# A helical minibinder against a putative Rrp5 protein

The starting design is an 84-residue, three-helix minibinder set against a putative rRNA biogenesis protein, Rrp5, from Anaerovibrio, or possibly one domain of it. All structures and outcomes here are computed predictions, not measurements.

Target sequence: MSIVRELKRCGEVLIALAEALSVPEVELRQEEKNKVSEEKQISMEEVRAVLAQKAASGLSDEVKALLDKHGAKKLSDINPENYNQLIKEAEGIGNAS

Starting design: SVVEELRRLYERAIRMLSRAARRLIRAGNDVALDILADALEEAVRVHERLLREAPEEERDLRRLIIYIIESLKRIIEAIRRARS

Predicted structure:
């Protein structure tokens, strides 16, 4: 049963990635009540979805600059302990005050 | 069945990923394509491990995993060809 559960999770991750890459400018939900696990480790998949959405929505130069700032060509080059800071920086892309 | 539910999930995922890749290739969005390709390469490695773990008797499940691996590789190849 664990293989089936893992396949389902992986399939859902792939759909979420495809959606992040395809989102029009309107599907930005501003509801944040579901982040009750602020002290938990951020997964690579969560960071990837934010970066993918920003890059696909016309902010690819900013996404590349952020990865370069962390000395990385790809997300897997970045130490998982830095994902919390990375996702916060990524979410800020396009939100200039 | 469970295998049929998984097949529907992955057929949808692969169709959506293929469409996204085509749009990004047409747009020349190299950064987004790199993110997509890296994610798909990682997914291939995960599914190759799952195939190794799957019992030999589960023929339908193993057949589905093989289909997933080959489909993801086709998308990766399309991205690499478009960028060369």
């Amino acid at each position: 049963m664990s293989i089936v559960r893992e396949l389902k999770r992986c399939g859902e991750v792939l759909i979420a990635l495809a959606e992040a890459l395809s989102v029009p400018e309107v599907e930005l939900r501003q509801e944040e009540k579901n982040k009750v696990s602020e002290e938990k480790q951020i997964s690579m998949e969560e960071v990837r979805a934010v970066l993918a959405q920003k890059a696909a929505s016309g902010l690819s130069d900013e996404v590349k600059a952020l990865l370069d700032k962390h000395g990385a060509k790809k997300l897997s080059d970045i130490n998982p302990e830095n994902y919390n800071q990375l996702i916060k920086e990524a979410e800020g892309i396009g939100n200039a005050s | 069945s469970v295998v049929e539910e998984l097949r529907r999930l992955y057929e949808r995922a692969i169709r959506m990923l293929s469409r996204a890749a085509r749009r990004l290739i047409r747009a020349g969005n190299d950064v987004a394509l790199d993110i997509l390709a890296d994610a798909l390469e990682e997914a291939v490695r995960v599914h190759e491990r799952l195939l190794r773990e799957a019992p030999e008797e589960e023929r339908d499940l193993r057949r589905l995993i093989i289909y997933i691996i080959e489909s993801l590789k086709r998308i990766i190849e399309a991205i690499r060809r478009a960028r060369s």

The binder's first helix lies along a largely nonpolar helical face of the target, including Leu7, Gly11, Leu14, Ile15 and Leu21. Its second helix contacts the target's Arg48, Leu51, Ala55 and Lys74 before returning to Leu7, which the third helix also touches.

Each step mutates the binder and is compared with the best design so far. Mutations are carried forward only when the step ranks better.

## Leu50→Val and Leu61→Met

With Leu50→Val and Leu61→Met, the design ranks about the same. Valine, though shorter, still rests against the target's Glu6 and Leu7, while Met61 only grazes Leu7 and its neighbors. These nonpolar positions seem to allow some variation in shape.

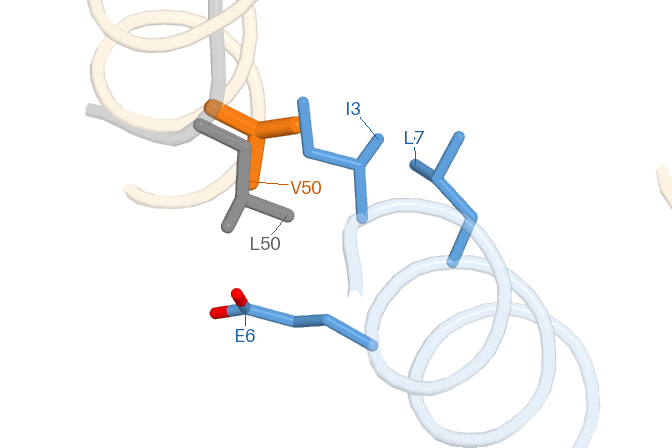
Leu50→Val beside the target's Ile3, Glu6 and Leu7, with the old side chain gray, the new one orange and target residues blue. Here and below, any dashes link polar atoms that lie close in one sampled model; some don't hold up in repeat predictions, and the text doesn't count them.

## Leu17→His and Arg23→His

Leu17→His and Arg23→His leave the ranking essentially unchanged. His17 keeps leucine's contacts with the target's Leu14 and Ala18 and hydrogen-bonds to the Leu14 backbone, perhaps offsetting the cost of a polar ring here. Position 23 gives up only a marginal contact with target Ser22.

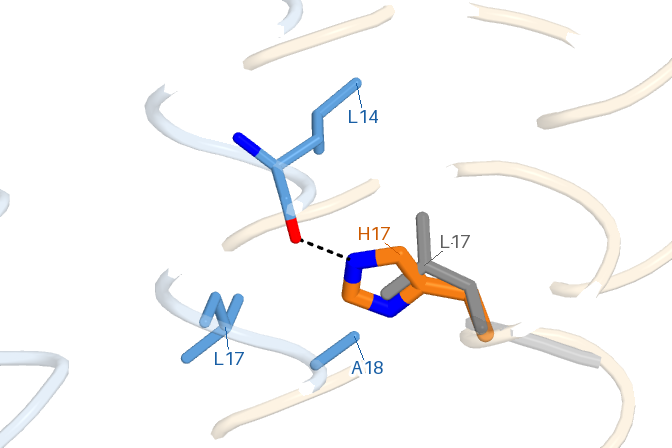
Leu17→His with the target's Leu14, Leu17 and Ala18.

## Ala13→Asp and Asn29→Val

The design carrying Ala13→Asp and Asn29→Val ranks far worse, and no reliable arrangement of the complex emerges. Ala13 sat against the target's Ile15, an unwelcoming neighbor for a carboxylate. Valine's side chain cannot hydrogen-bond to the backbone of target Ala55, as Asn29 did. Either mutation could be responsible.

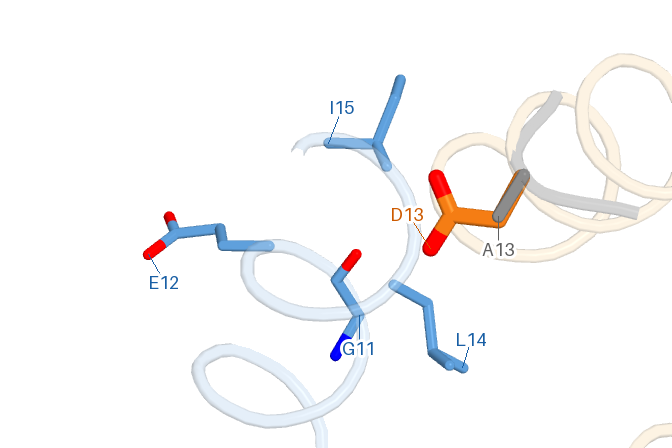
Ala13→Asp with the target's Gly11, Glu12, Leu14 and Ile15.

## Arg12→Val and Ala13→Leu

Arg12→Val with Ala13→Leu makes no appreciable difference. Leu13 reaches beyond the target's Ile15 to Gly11 and Leu14, but neighboring binder residues lose contacts, and Val12 drops arginine's faint touch on Ile15 and Glu19. Position 13 apparently has room for a larger nonpolar group.

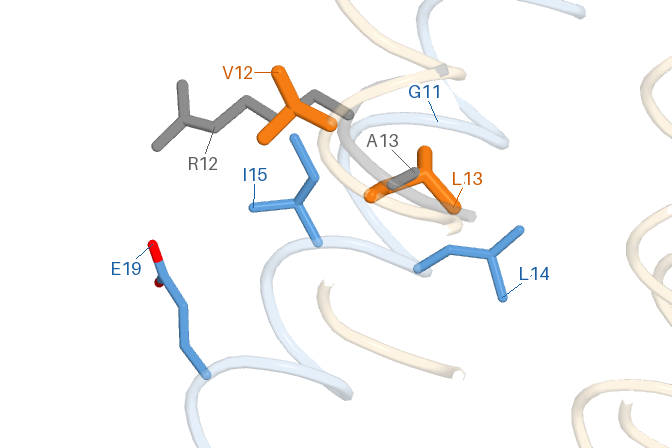
Ala13→Leu and Arg12→Val with the target's Gly11, Leu14, Ile15 and Glu19.

## Ala39→Glu and Leu61→Met

Combining Ala39→Glu with Leu61→Met ranks worse. Ala39 lay against the target's Arg48, but glutamate meets the target's nonpolar Leu17 instead of forming a salt bridge. Met61 retains the contact with target Leu7 and was tolerated earlier, so suspicion falls on position 39.

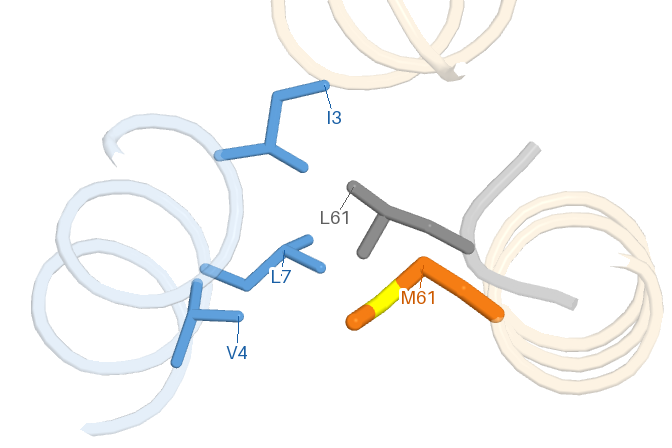
Leu61→Met with the target's Ile3, Val4 and Leu7.

## Ile35→Leu and His47→Gln

The ranking holds steady after Ile35→Leu and His47→Gln. Leu35 leaves the target's Arg48 but still covers Leu51 and Ala52, which suit either isomer. Gln47 has a looser hold on target Cys10 than histidine had, and new nonpolar contacts elsewhere may compensate.

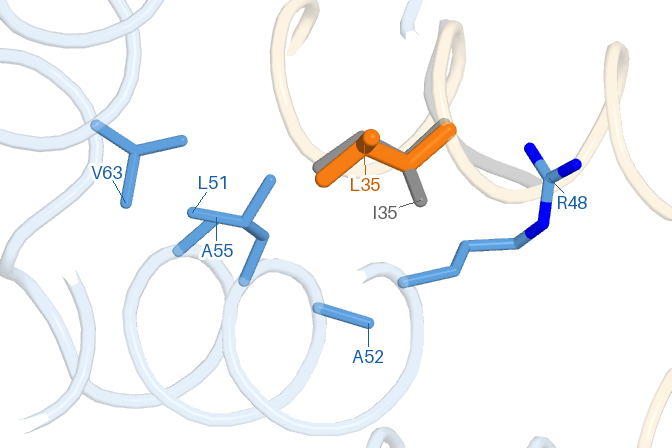
Ile35→Leu with the target's Arg48, Leu51, Ala52, Ala55 and Val63.

## Ala39→Arg and Glu53→Asp

Ala39→Arg together with Glu53→Asp ranks worse. Arg39, like glutamate, trades the target's Arg48 for Leu17, and the binder's Asn29 and Val31 lose contacts. Asp53 removes a close approach of like charges with target Glu6, which should help. Since designs with either charge at 39 do poorly, bulk or buried charge may be the problem.

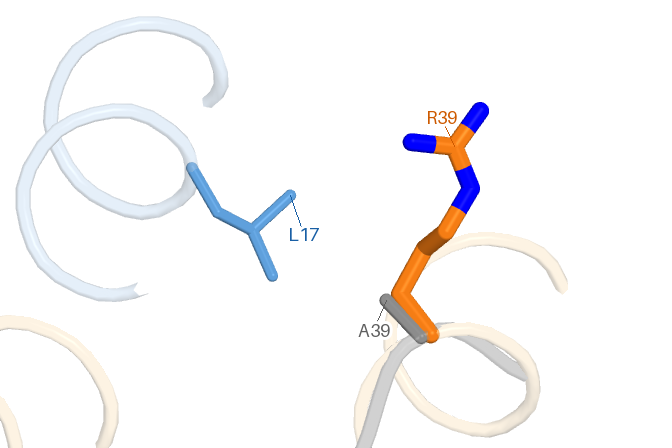
Ala39→Arg beside the target's Leu17, with the old binder laid onto the new pose.

## Val2→Ile and Ala54→Met

This step, Val2→Ile and Ala54→Met, ranks about level. Ile2 meets the target's Val4 as valine did, and Met54 turns a glancing contact with Ile3 into a firmer one. The binder's Leu61 meanwhile loses target Leu7, so the added nonpolar surface may merely redistribute contacts.

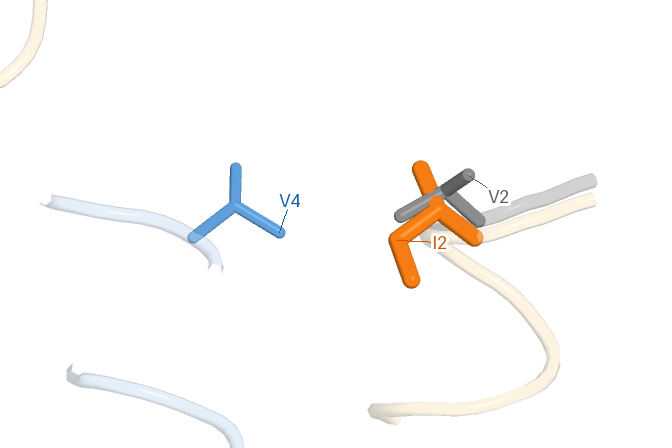
Val2→Ile with the target's Val4.

## Asp38→Asn and Glu42→Tyr

Introducing Asp38→Asn and Glu42→Tyr gives a design that ranks worse. Asp38 touched the target's Lys74 and Glu42 formed a salt bridge with Arg48, whereas neither replacement keeps a lasting contact. The binder also loses contacts at target Ala55. Removing both acids plausibly leaves this basic patch without a partner.

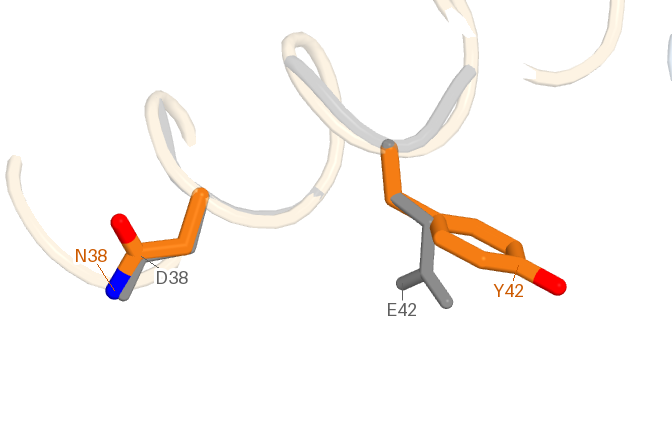
Glu42→Tyr and Asp38→Asn, with the old binder laid onto the new pose and no target residue close enough to be drawn.

## Ala39→Gly and Leu50→Met

Ala39→Gly and Leu50→Met rank better, and both enter the best design so far. Gly39 only brushes the target's Leu17 and Arg48, while flexible Met50 keeps leucine's contacts with Glu6 and Leu7. Target Arg48 now forms its salt bridge with the binder's Asp38 instead of Glu42. A gain from freeing space at 39 would fit the earlier steps, but methionine may contribute too.

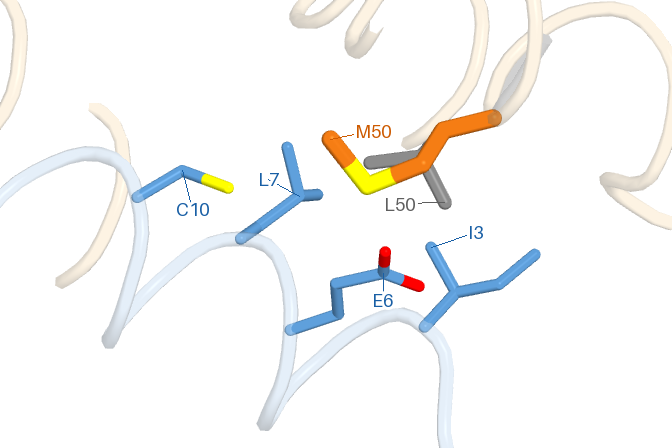
Leu50→Met with the target's Ile3, Glu6, Leu7 and Cys10.

## Ala37→Arg and Val46→Thr

Little changes in the ranking with Ala37→Arg and Val46→Thr. Position 37 has no persistent target contact in either form, and threonine, shaped much like valine, skims the target's Glu6 and Cys10 just as lightly. Such peripheral sites seem to accept polar groups.

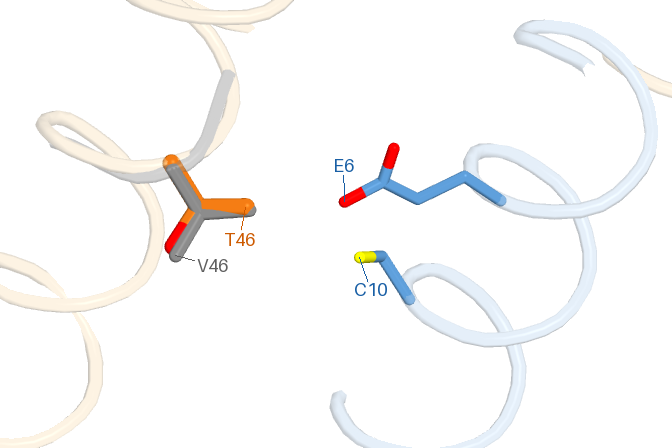
Val46→Thr with the target's Glu6 and Cys10.

## Asp38→Glu and Leu61→Gly

The pair Asp38→Glu and Leu61→Gly ranks better and is carried forward. Glu38 keeps the salt bridge to the target's Arg48 and the contact with Lys74. One methylene longer, it also hydrogen-bonds to the backbone of target Leu75 and Ser76 and to Ser76 itself. Gly61 abandons target Ile3 and Leu7, although the binder's Ile65 picks up Ile3. Glutamate's reach is the likelier explanation, but it is not tested alone.

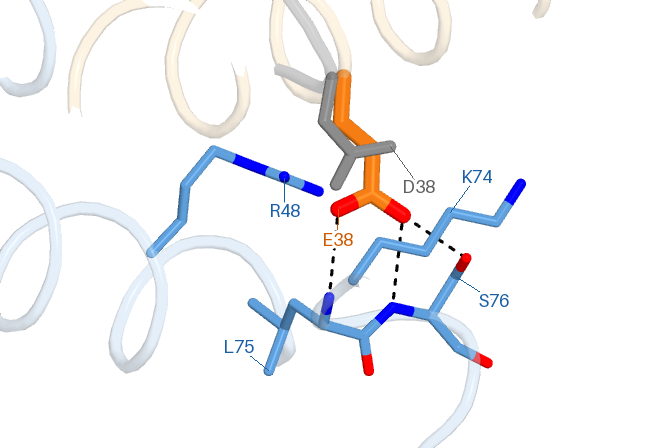
Asp38→Glu with the target's Arg48, Lys74, Leu75 and Ser76.

## Leu17→Ala and Glu38→Asp

With Leu17→Ala and Glu38→Asp, the design ranks worse. Aspartate keeps the salt bridge to the target's Arg48 but loses the hydrogen bonds to Leu75 and Ser76, consistent with length mattering here. Ala17 also gives up leucine's cover of target Leu14 and Leu17, only skimming Ala18, so the cost may be shared.

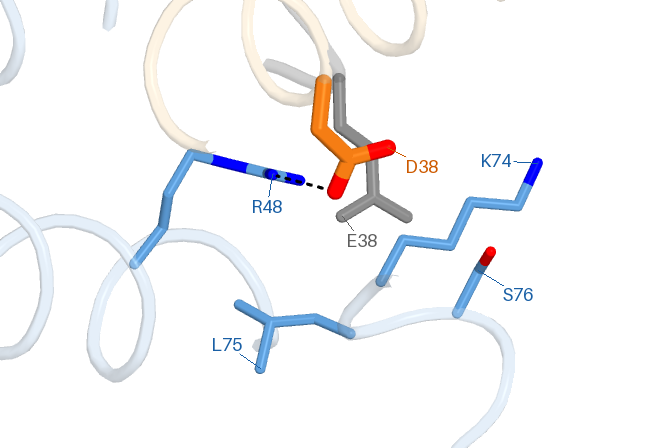
Glu38→Asp with the target's Arg48, Lys74, Leu75 and Ser76.

## Leu9→Phe and Leu24→Tyr

Leu9→Phe with Leu24→Tyr ranks far worse. Phe9 keeps the target's Gly11 and Ile15 and adds Glu12. Tyr24 settles against target Leu21 and Ala56, which leucine scarcely reached, and hydrogen-bonds to the Leu21 backbone. These contacts do not explain the drop, though the rigid rings may fit awkwardly.

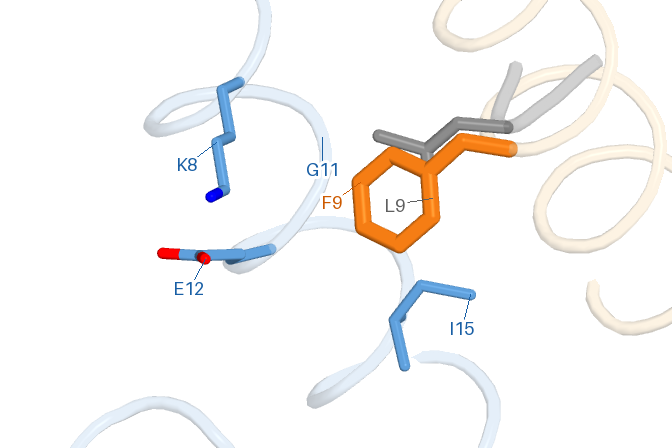
Leu9→Phe with the target's Lys8, Gly11, Glu12 and Ile15.

## Val31→Tyr and Leu64→Asn

After Val31→Tyr and Leu64→Asn, the design ranks far worse. Tyr31 meets the same target residues as valine, Ser60, Val63 and Lys64. Asn64 loses a slight contact with target Leu7, and the binder's Ile65 leaves Ile3. These modest changes hardly account for the result; crowding at 31 or a less stable third helix might.

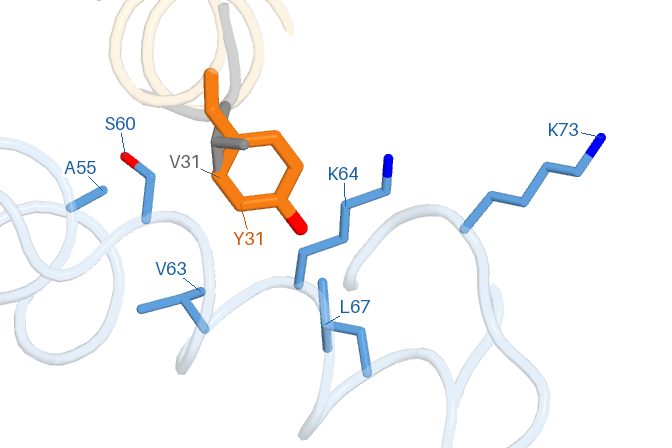
Val31→Tyr with the target's Ala55, Ser60, Val63 and Lys64.

## Asn29→Phe and Ala43→Phe

A design bearing Asn29→Phe and Ala43→Phe ranks far worse. Phe29 exchanges the hydrogen bond to the backbone of target Ala55 for contacts with Ala56 and Gly58. Phe43 presses on target Val13 and Leu14, where alanine hardly reached, and the binder's Leu72 loses Leu14. Both steps that replace Asn29 fare badly, suggesting its hydrogen bond matters, though each includes a second mutation.

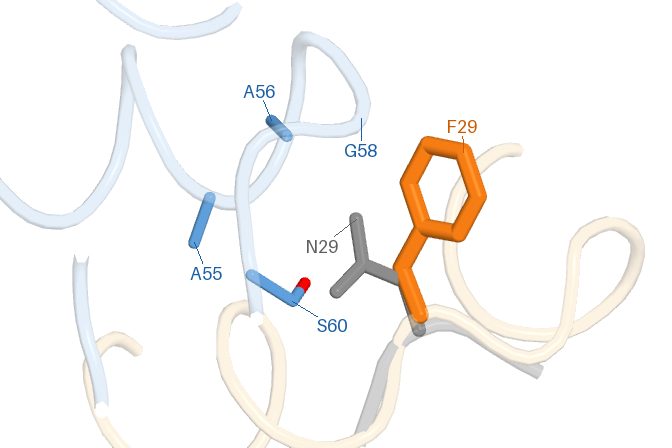
Asn29→Phe with the target's Ala55, Ala56, Gly58 and Ser60.

## Leu24→Val and Leu72→Val

Leu24→Val and Leu72→Val rank on a par with the best design so far. Val24 still grazes the target's Leu21, while Val72 no longer reaches Leu14. That contact seems dispensable, perhaps because the binder's first helix also covers target Leu14.

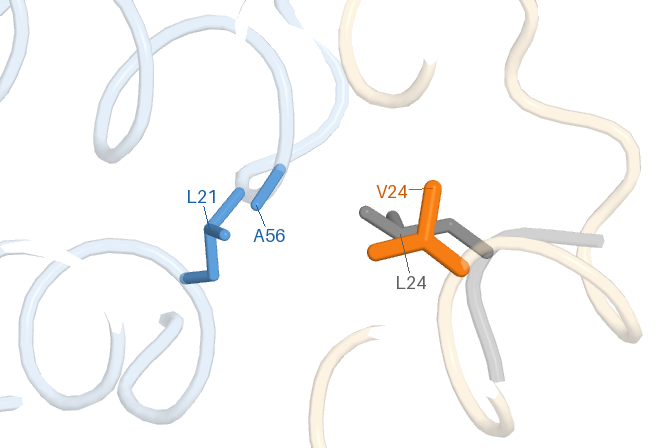
Leu24→Val with the target's Leu21 and Ala56.

## The final design and what the target wants

The best design overall carries Asp38→Glu, Ala39→Gly, Leu50→Met and Leu61→Gly. It ranks far better than the start, and its interface is predicted with confidence.

Final design: SVVEELRRLYERAIRMLSRAARRLIRAGNDVALDILAEGLEEAVRVHERMLREAPEEERDGRRLIIYIIESLKRIIEAIRRARS

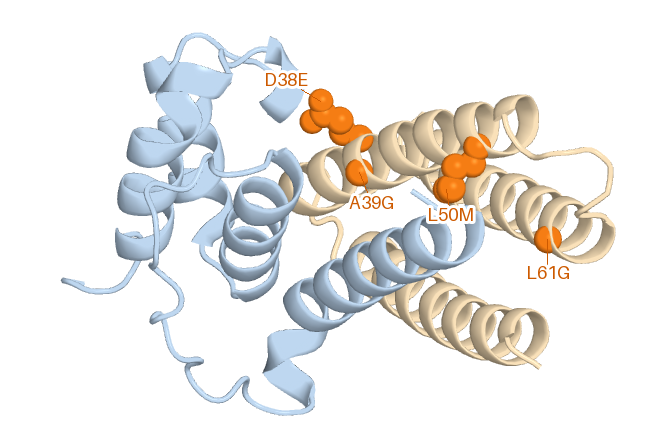
The final complex, with the target pale blue, the binder pale orange and side chains that differ from the start shown as orange spheres.

The predictions favor mostly nonpolar cover for the target's helical face from Leu7 to Leu21. The binder's Leu6, Leu9, Ala13, Leu17 and Met50 supply it, along with Tyr10, which also hydrogen-bonds to the target backbone. Compact aliphatic residues at binder positions 31 and 35 suit the target's Val63 and Leu51.

Among polar contacts, the predictions favor asparagine at binder position 29 for the backbone of target Ala55. They also favor glutamate at 38, long enough to join the target's Arg48 to Leu75 and Ser76, with a very small residue beside it at 39.

Features to avoid in the binder are long charged side chains at 39, an acid at 13, alanine at 17, the loss of both acids facing target Arg48 and Lys74, and aromatic rings at 9, 24, 29, 31 or 43. Because the mutations come in pairs, each caution remains an inference, and extra contacts alone do not ensure stronger predicted binding.